The target is the C-type lectin domain of human lymphocyte antigen 75: NNGFCYLLVNESNSWDKAHAKCKAFSSDLISIHSLADVEVVVTKLHNEDIKEEVWIGLKNINIPTLFQWSDGTEVTLTYWDENEPNVPYNKTPNCVSYLGELGQWKVQSCEEKLKYVCK

The starting binder is an antibody Fv: VH: EVQLLESGGGLVQPGGSLRLSCAASGFPIRFFTMSWVRQAPGKGLEWVSSISPGRGPTYYADSVKGRFTISRDNSKNTLYLQMNSLRAEDTAVYYCARGYVGVQSPEYGGPVWGQGTTVTVSS VL: QAVLTQPASLSASPGASASLTCTLRSGINVGGHYIYWYQQKPGSPPQYLLRYKSDSYKQQGSGVPSRFSGSKDASANAGILLISGLQSEDEADYYCMISLNGRHVFGGGTKLTVL

The two are predicted to dock like this:
């Protein structure tokens, strides 16, 4: 609790729908800028016994190599799983999940229905 | 400053056991893939074992599976390799290595290696 | 067949370029992997040089001169370490490495001699 409310939403949605739901709470999908932020996410998921992937606020849109946070903040840390990002050829947009117990990022189809964290 | 310092090597008879330690400073090991890599005298690098970040899986080379166990103590920021049923071919310098994490700051980033600790398995 | 194959040795003159190859076994596509490169001098631990997946996904090691660069030859299924402007201190063993399903695999190493 660093002056932000973190909300784990236990409803599985596509990335765009998850983003809209976070916006409806006057928040955004979580952005991650430090290992301290990673610790917050790991702790939250552990406390809720979530072992599956969850959405975070990172996606590309029109440029396959350019991933950006939905809240507009600068990408200062990347925590990609090994050999990620694995961007499908000629496919945009691509969205990013956080693998619960491992805590590392993976590229996913934005249409996947995952739980998510709002901040 | 990031450092990895291995210890626990030595001379041991075949069939014996040793526990190697790798004390890490300057970064929290729980967020990194940590590895043991060995190099026999005059030979190339051979990956031995890795432990994934958090509560993720462990992995072993076929040559050590069932005999070696990788672990870490996050409160001591220390990586371990328990080596049992040692054989002459396990004789090597054992290096501790930190995996890649992409950051803008120089504190993290590319792989970091320790200085190594020597294990000799000999009658 | 070895997962990664490197030539055992390579010689080049000071000021020239050396192109060190790391060929992946048939069935493993070079395009999907970061190829990690390490330099090791006698009596010292290996040192990270760089990793290369594509021009958009590559990282140079801290303090590693820009004359060291990575690339790939897709037709040969190989990663490439290019060292331009060779200096005598570049004489070393060079290892490539990939991560394959959580396992790390090193090539056999190339001994670079600078004549």
């Amino acid at each position: 609790n660093n002056g932000f409310c973190y909300l784990l939403v236990n409803e599985s949605n596509s990335w765009d729908k998850a983003h809209a739901k976070c916006k409806a709470f006057s928040s955004d999908l979580i952005s991650i800028h430090s290992l301290a932020d990673v610790e917050v996410v790991v702790t939250k998921l552990h406390n809720e016994d979530i072992k599956e992937e969850v959405w975070i606020g990172l996606k590309n849109i029109n440029i396959p190599t350019l991933f950006q946070w939905s809240d507009g903040t600068e990408v200062t840390l990347t925590y990609w799983d090994e050999n990620e990002p694995n961007v499908p050829y000629n496919k945009t947009p691509n969205c990013v999940s956080y693998l619960g117990e491992l805590g590392q990022w993976k590229v996913q189809s934005c249409e996947e229905k995952l739980k998510y964290v709002c901040k | 400053e990031v450092q990895l310092l291995e210890s626990g090597g030595g001379l041991v008879q075949p069939g014996g056991s040793l526990r190697l330690s790798c004390a890490a400073s300057g970064f929290p090991i729980r967020f990194f893939t940590m590895s043991w890599v060995r190099q026999a005298p005059g030979k190339g690098l051979e990956w031995v074992s890795s432990i994934s970040p958090g509560r993720g899986p462990t992995y072993y080379a076929d040559s050590v599976k069932g005999r070696f166990t990788i672990s870490r103590d996050n409160s001591k920021n220390t990586l371990y390799l328990q080596m049992n049923s040692l054989r002459a071919e396990d004789t090597a310098v054992y290096y501790c290595a930190r995996g890649y994490v992409g950051v803008q700051s120089p504190e993290y980033g590319g792989p970091v290696w320790g200085q190594g600790t020597t294990v000799t398995v000999s009658s | 067949q070895a997962v990664l194959t490197q030539p055992a040795s390579l010689s080049a003159s000071p000021g020239a370029s050396a192109s060190l190859t790391c060929t992946l076994r048939s069935g493993i596509n070079v395009g999907g992997h970061y190829i990690y490169w390490y330099q090791q001098k006698p009596g010292s631990p290996p040192q990270y040089l760089l990793r290369y997946k594509s021009d958009s996904y590559k990282q140079q090691g801290s303090g590693v001169p820009s004359r060291f660069s990575g690339s790939k030859d897709a037709s040969a299924n190989a990663g490439i370490l290019l060292i331009s402007g060779l200096q005598s201190e570049d004489e070393a063993d060079y290892y490539c490495m990939i991560s394959l399903n959580g396992r790390h695999v090193f090539g056999g190493g190339t001994k670079l001699t600078v004549l």

The site combines a helical patch (L35, E39, H46), strand residue Q104 and loops bearing T65, T76 to N86, E101 and L102. Binder residues are marked VH or VL, and unmarked residues belong to the target. Numbering runs sequentially along each chain.

At the start, VH R30 forms a salt bridge with E39, VH F31 rests on L35, V38 and E39, and VL gathers around T65, E82, N83 and P85. All structures and outcomes here are computed, not measured. Each round is compared with the template, the best design so far.

Round 1. What follows from F to W at position 31 and P to W at 53 in VH, with Y to S at 34 and K to H at 53 in VL?

Result: Predicted affinity decreases sharply, and the template stays. No reliable pose emerges, so the new contacts are unknown. The original residues met the helical patch, Q104, N83 and P85, and the loss cannot be assigned to any one change.

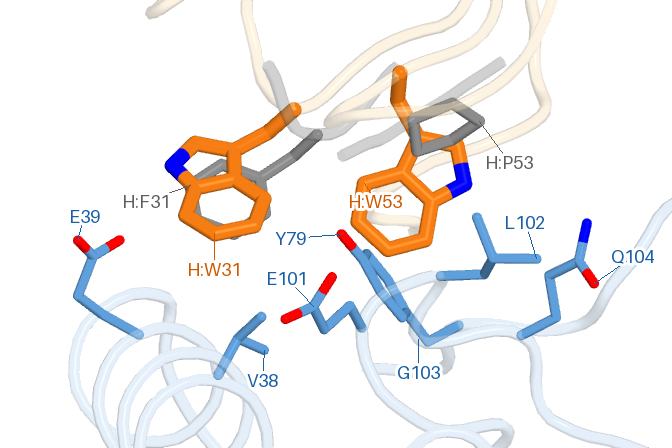
VH F to W at 31 and P to W at 53, with old side chains gray, new ones orange, and target residues including E39, Y79 and Q104 blue. Throughout, dashed lines are the polar contacts of just the one model drawn; the description keeps to bonds found in a majority of the models.

Round 2. What does Y to K at position 34 in VL do?

Result: It is expected to reduce affinity and is dropped. Lysine keeps this CDR-L1 position's packing and backbone hydrogen bond with N83, and adds a bond to the E84 backbone. However, VL K53 loses its bond to P85. An aromatic ring may support this region better than a flexible, charged chain.

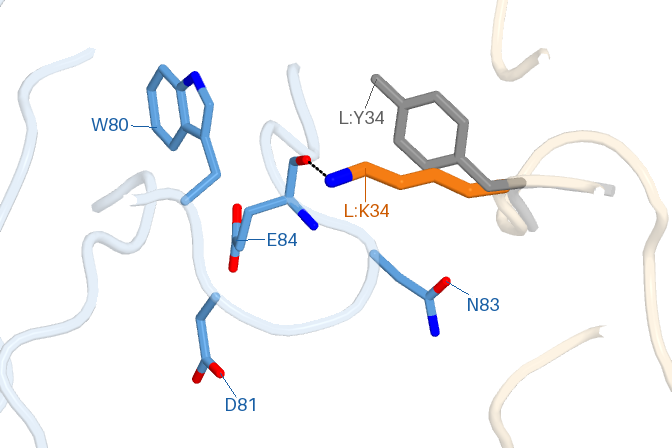
VL Y to K at 34, beside N83 and E84.

Round 3. How does VH fare with T to R at position 33, R to G at 55 and Q to D at 104?

Result: Predicted affinity is about the same, so the template stands. VH R33 forms a salt bridge with E82, and VH D104 hydrogen-bonds to T78. Meanwhile, VH G55 gives up the arginine's contacts with H46 and E101. Gains and losses may cancel.

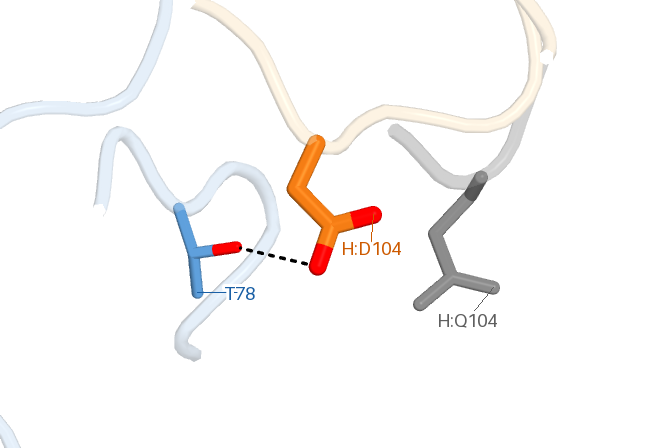
VH Q to D at 104 near T78, with the old binder overlaid on the new pose.

Round 4. What is the effect of G to R at position 102 in VL?

Result: Predicted affinity increases, and this becomes the template. Glycine in CDR-L3 had no lasting target contact, whereas arginine forms a salt bridge with D81 and hydrogen-bonds through its backbone to E82. A long, positive side chain plausibly complements this acidic loop.

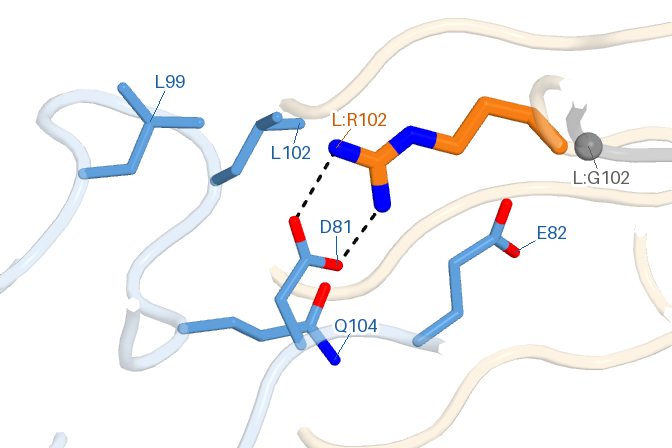
VL G to R at 102, beside D81 and E82.

Round 5. What happens with Y to F at position 100, G to Q at 102 and Q to N at 104 in VH?

Result: The predicted effect is slightly positive, and all three CDR-H3 changes carry forward. VH N104 forms a backbone-to-backbone hydrogen bond with T78, which glutamine only brushed. VH F100 now grazes E82, and VH Q102 stays in light contact around Y79. The loop may sit better, but no change is tested alone.

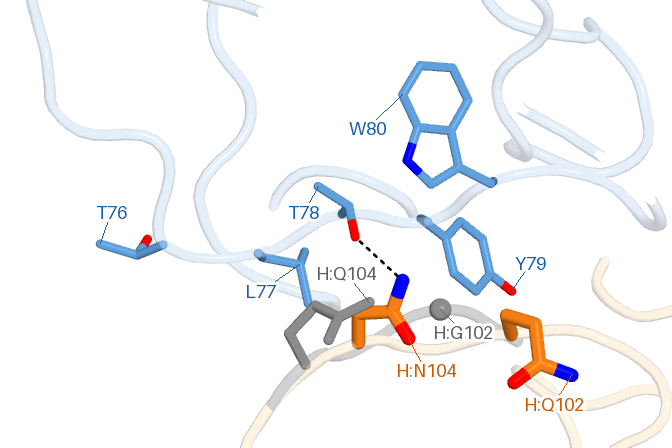
VH Q to N at 104 and G to Q at 102, along T76 to W80.

Round 6. What comes of I to L at position 29 and V to I at 103 in VH, with H to Y at both 33 and 104 in VL?

Result: The predicted effect is neutral, and none is kept. VL Y104 preserves histidine's hydrogen bond to E82 and adds packing there, while VH I103 loosens the contact with Y79. VH L29 remains off the target, and VL Y33 only skims N83.

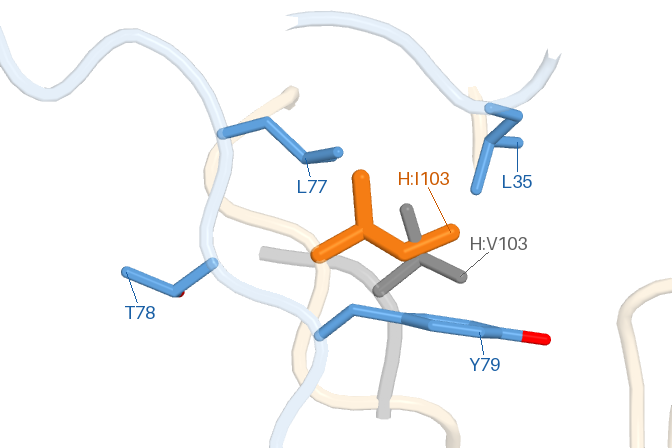
VH V to I at 103, near L35, L77 and Y79.

Round 7. How do F to V at position 31, R to H at 55 and V to K at 101 in VH affect the design?

Result: They are expected to reduce affinity greatly and are discarded. The contacts explain little: each position keeps its partners, and VH K101 adds Y79 to Q104, although VH N104 loses its bond to T78. Thinner coverage of L35 by valine or a partly buried lysine charge could be costly, but neither is isolated.

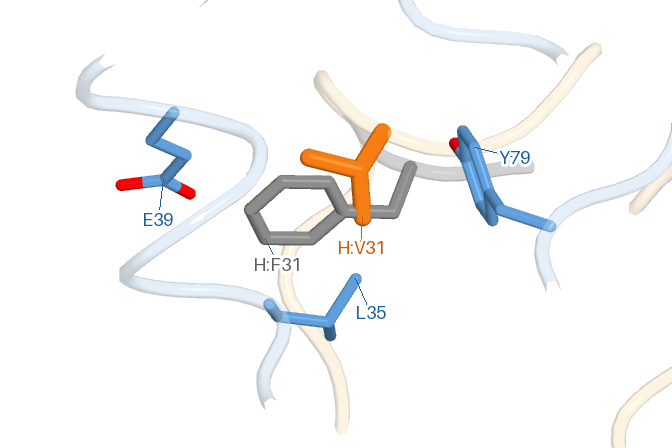
VH F to V at 31, with L35, E39 and Y79.

Round 8. What does V to T at position 101 in VH do?

Result: Predicted affinity hardly moves, and valine stays. The packing partner shifts from Q104 to Y79, and neighbouring VH Q102 gains hydrogen bonds to the D81 and E84 backbones. Threonine resembles valine in size and branching, which may be why it is tolerated.

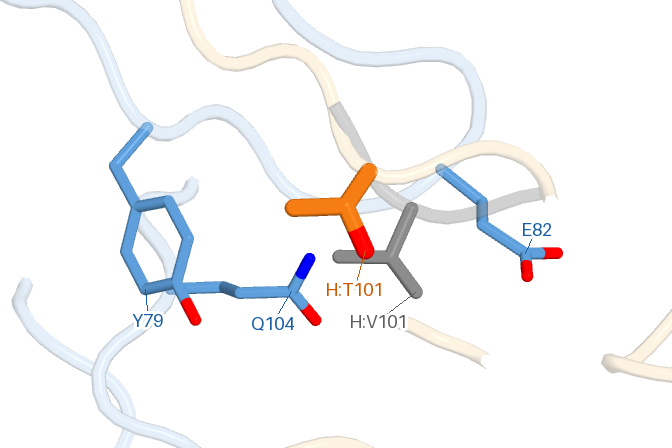
VH V to T at 101, among Y79, E82 and Q104.

Round 9. What follows from F to M at position 32 and P to Q at 53 in VH, with G to N at 32 in VL?

Result: The predicted effect is strongly negative, and the template holds. Where proline simply lay against Q104, VH Q53 hydrogen-bonds to Y79, Q104 and the backbone of L102 and G103. Nearby, VH R55 trades its backbone bond with E101 for a salt bridge. The other changed residues have little or no target contact. CDR-H2 may be distorted, though effects within the antibody could also matter.

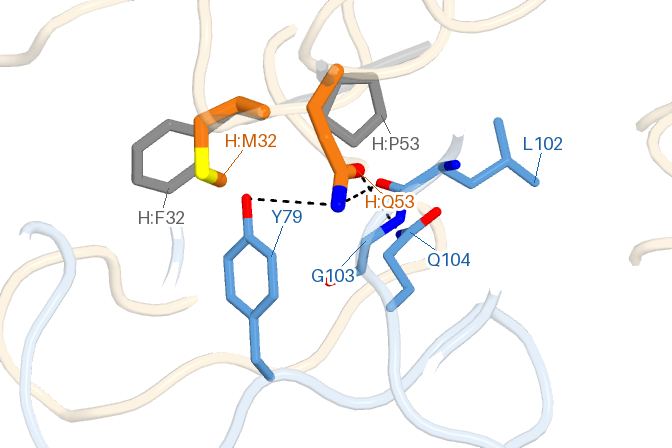
VH P to Q at 53 and F to M at 32, near Y79, L102 and Q104.

Round 10. What is the effect of V to I at position 103 in VH on its own?

Result: Predicted affinity is essentially unchanged, and the template remains. The larger side chain leans on L77 instead of Y79, apparently an even exchange of hydrophobic contacts. Hydrogen bonding to T78 passes from VH N104 to VH Q102.

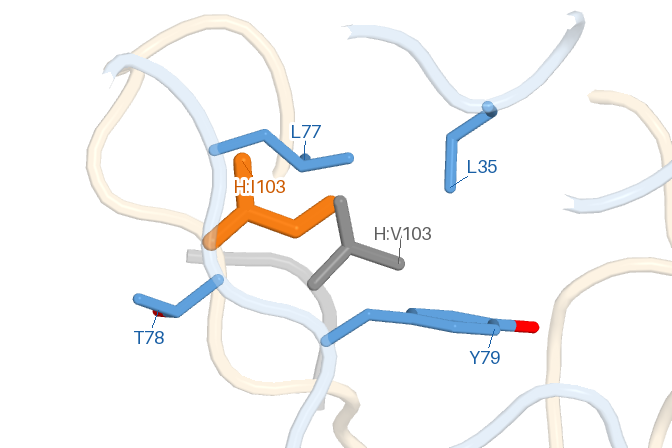
VH V to I at 103, with L77, T78 and Y79.

Round 11. How does VH fare with V to T at position 101, Q to G at 102 and N to Q at 104?

Result: Predicted affinity decreases slightly, so the changes are set aside. VH Q104 keeps the T78 backbone bond and adds contacts with T78 and W80, while VH T101 meets E82. VH R55, however, loses its backbone bond to E101. Since the threonine alone was neutral, undoing part of round 5 may be the cost.

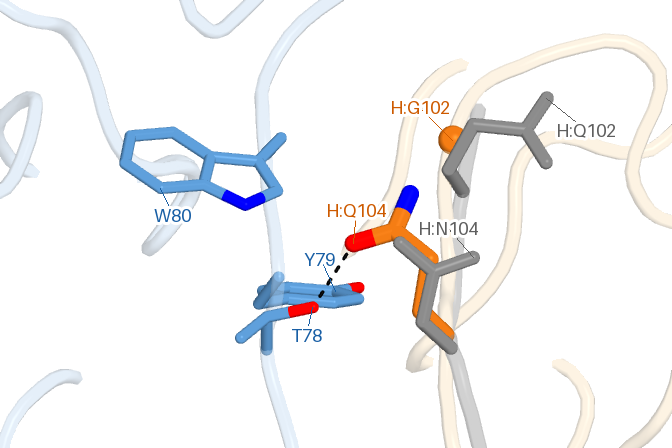
VH N to Q at 104 and Q to G at 102, beside T78, Y79 and W80.

Round 12. What happens with P to I at position 57, V to I at 103 and P to E at 106 in VH, plus S to F at 56 in VL?

Result: The set is expected to enhance affinity slightly, and all four enter the template. VL F56 settles against T65, which serine only grazed, and VH I103 exchanges Y79 for L35 and L77. VH I57 just reaches E101, and VH E106 stays clear of the target. Added nonpolar contact may help, but no single change earns the credit, and VH I103 alone was neutral.

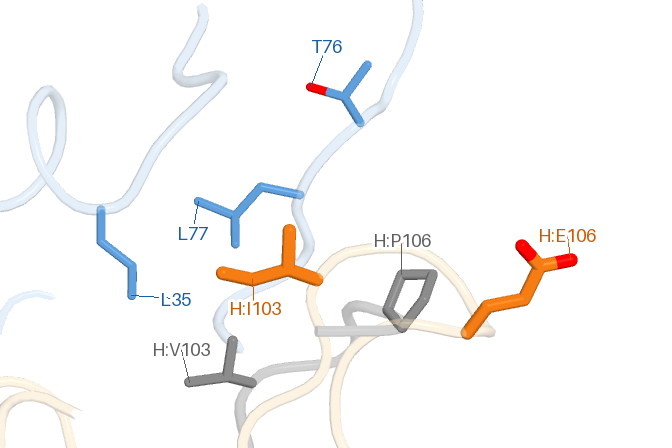
VH V to I at 103 and P to E at 106 with L35, T76 and L77, the old binder overlaid on the new pose.

Round 13. What does P to L at position 53 in VH do?

Result: The predicted effect is negative, and proline stays. Leucine reaches Y79 as well as Q104, but the VH R55 backbone bond to E101 and the VL H104 bond to E82 disappear. Proline's rigid ring may hold CDR-H2 in a shape worth more than the extra packing.

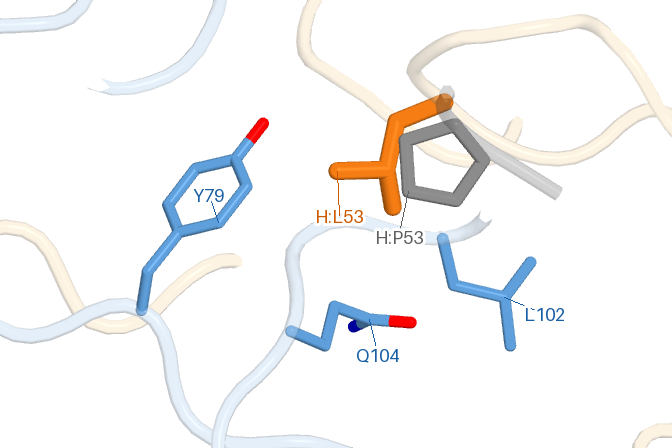
VH P to L at 53, with Y79, L102 and Q104.

Round 14. What is the effect of H to Y at position 33 in VL on its own?

Result: Predicted affinity increases slightly, and tyrosine joins the template. Both residues merely brush N83 from CDR-L1, and no other contact shifts, so the contacts do not explain the gain. The same change was part of a neutral set in round 6.

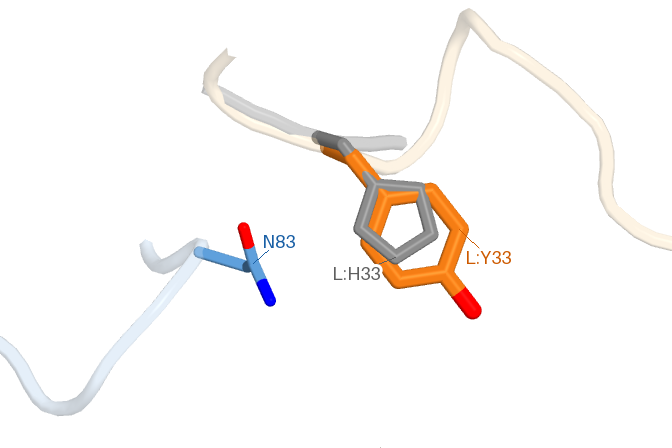
VL H to Y at 33, near N83.

Round 15. What comes of N to D at position 104 in VH, with F to S at 56 and R to Y at 102 in VL?

Result: The predicted effect is neutral, leaving the template in place. VL Y102 replaces the D81 salt bridge with a hydrogen bond and lies against D81 and the target's L102. VH D104 moves onto T76, while VL S56 largely releases T65. These exchanges may offset one another.

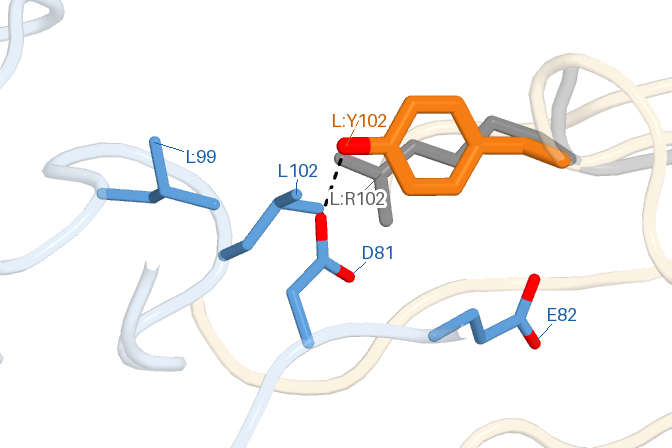
VL R to Y at 102, with the target's D81, E82 and L102.

Round 16. What follows from P to S at position 53, R to W at 55 and G to N at 56 in VH, with Y to D at 34 in VL?

Result: Predicted affinity decreases, and none is kept. VH S53 swaps Q104 packing for hydrogen bonds to Y79 and the L102 backbone, VH W55 spreads onto D49, I50 and K51, and VH N56 finds no partner. VL D34 loses the packing against N83, and VL K53 again loses its P85 bond. Removing the proline or the tyrosine could be responsible, as rounds 13 and 2 suggest.

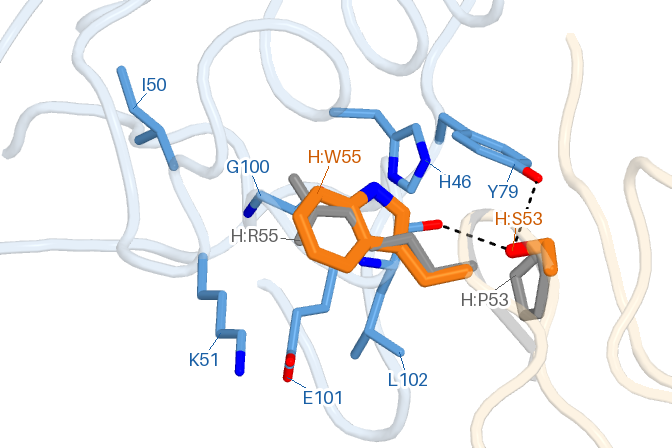
VH R to W at 55 and P to S at 53, near H46, I50, Y79 and E101.

The best design is the template from round 14, with predicted affinity far above the start: VH: EVQLLESGGGLVQPGGSLRLSCAASGFPIRFFTMSWVRQAPGKGLEWVSSISPGRGITYYADSVKGRFTISRDNSKNTLYLQMNSLRAEDTAVYYCARGFVQINSEEYGGPVWGQGTTVTVSS VL: QAVLTQPASLSASPGASASLTCTLRSGINVGGYYIYWYQQKPGSPPQYLLRYKSDFYKQQGSGVPSRFSGSKDASANAGILLISGLQSEDEADYYCMISLNRRHVFGGGTKLTVL

It carries I57, F100, Q102, I103, N104 and E106 in VH, and Y33, F56 and R102 in VL. Its interface is modelled with confidence.

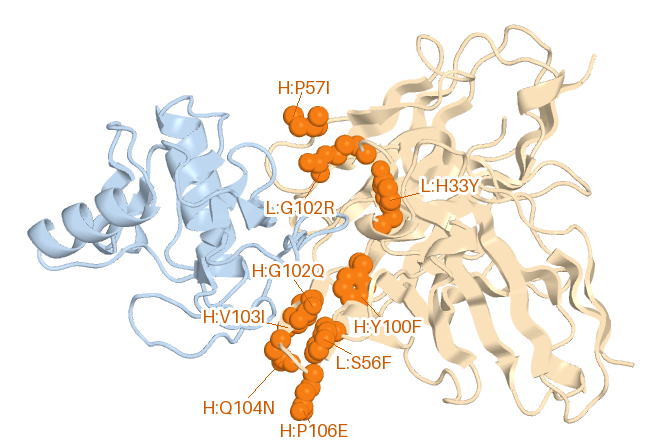
The whole final complex, with the target pale blue, the binder pale orange and side chains that differ from the start as orange spheres.

For this target, the predictions favor positive side chains facing its acidic residues: VH R30 at E39 and VL R102 at D81, the latter being the clearest gain from a single change. They favor keeping proline at VH 53 against Q104 and tyrosine at VL 34 against N83. The modelled interface also rests on aromatic VH F31 over L35, VH R55 along H46 and E101, and the rings of VL F56 and VL Y57 on T65. Polar VL S99, VL H104 and VL K53 supply hydrogen bonds along E82 to N86.

In CDR-H3, the predictions accept compact, branched residues: valine or threonine at VH 101, and valine or isoleucine at VH 103. They disfavor leucine at VH 53 and lysine at VL 34, and every combination that altered either position also lowered predicted affinity. The combination of VH V31, VH H55 and VH K101 is likewise best avoided. Extra contacts alone are a poor guide, since several designs gain them while predicted affinity falls.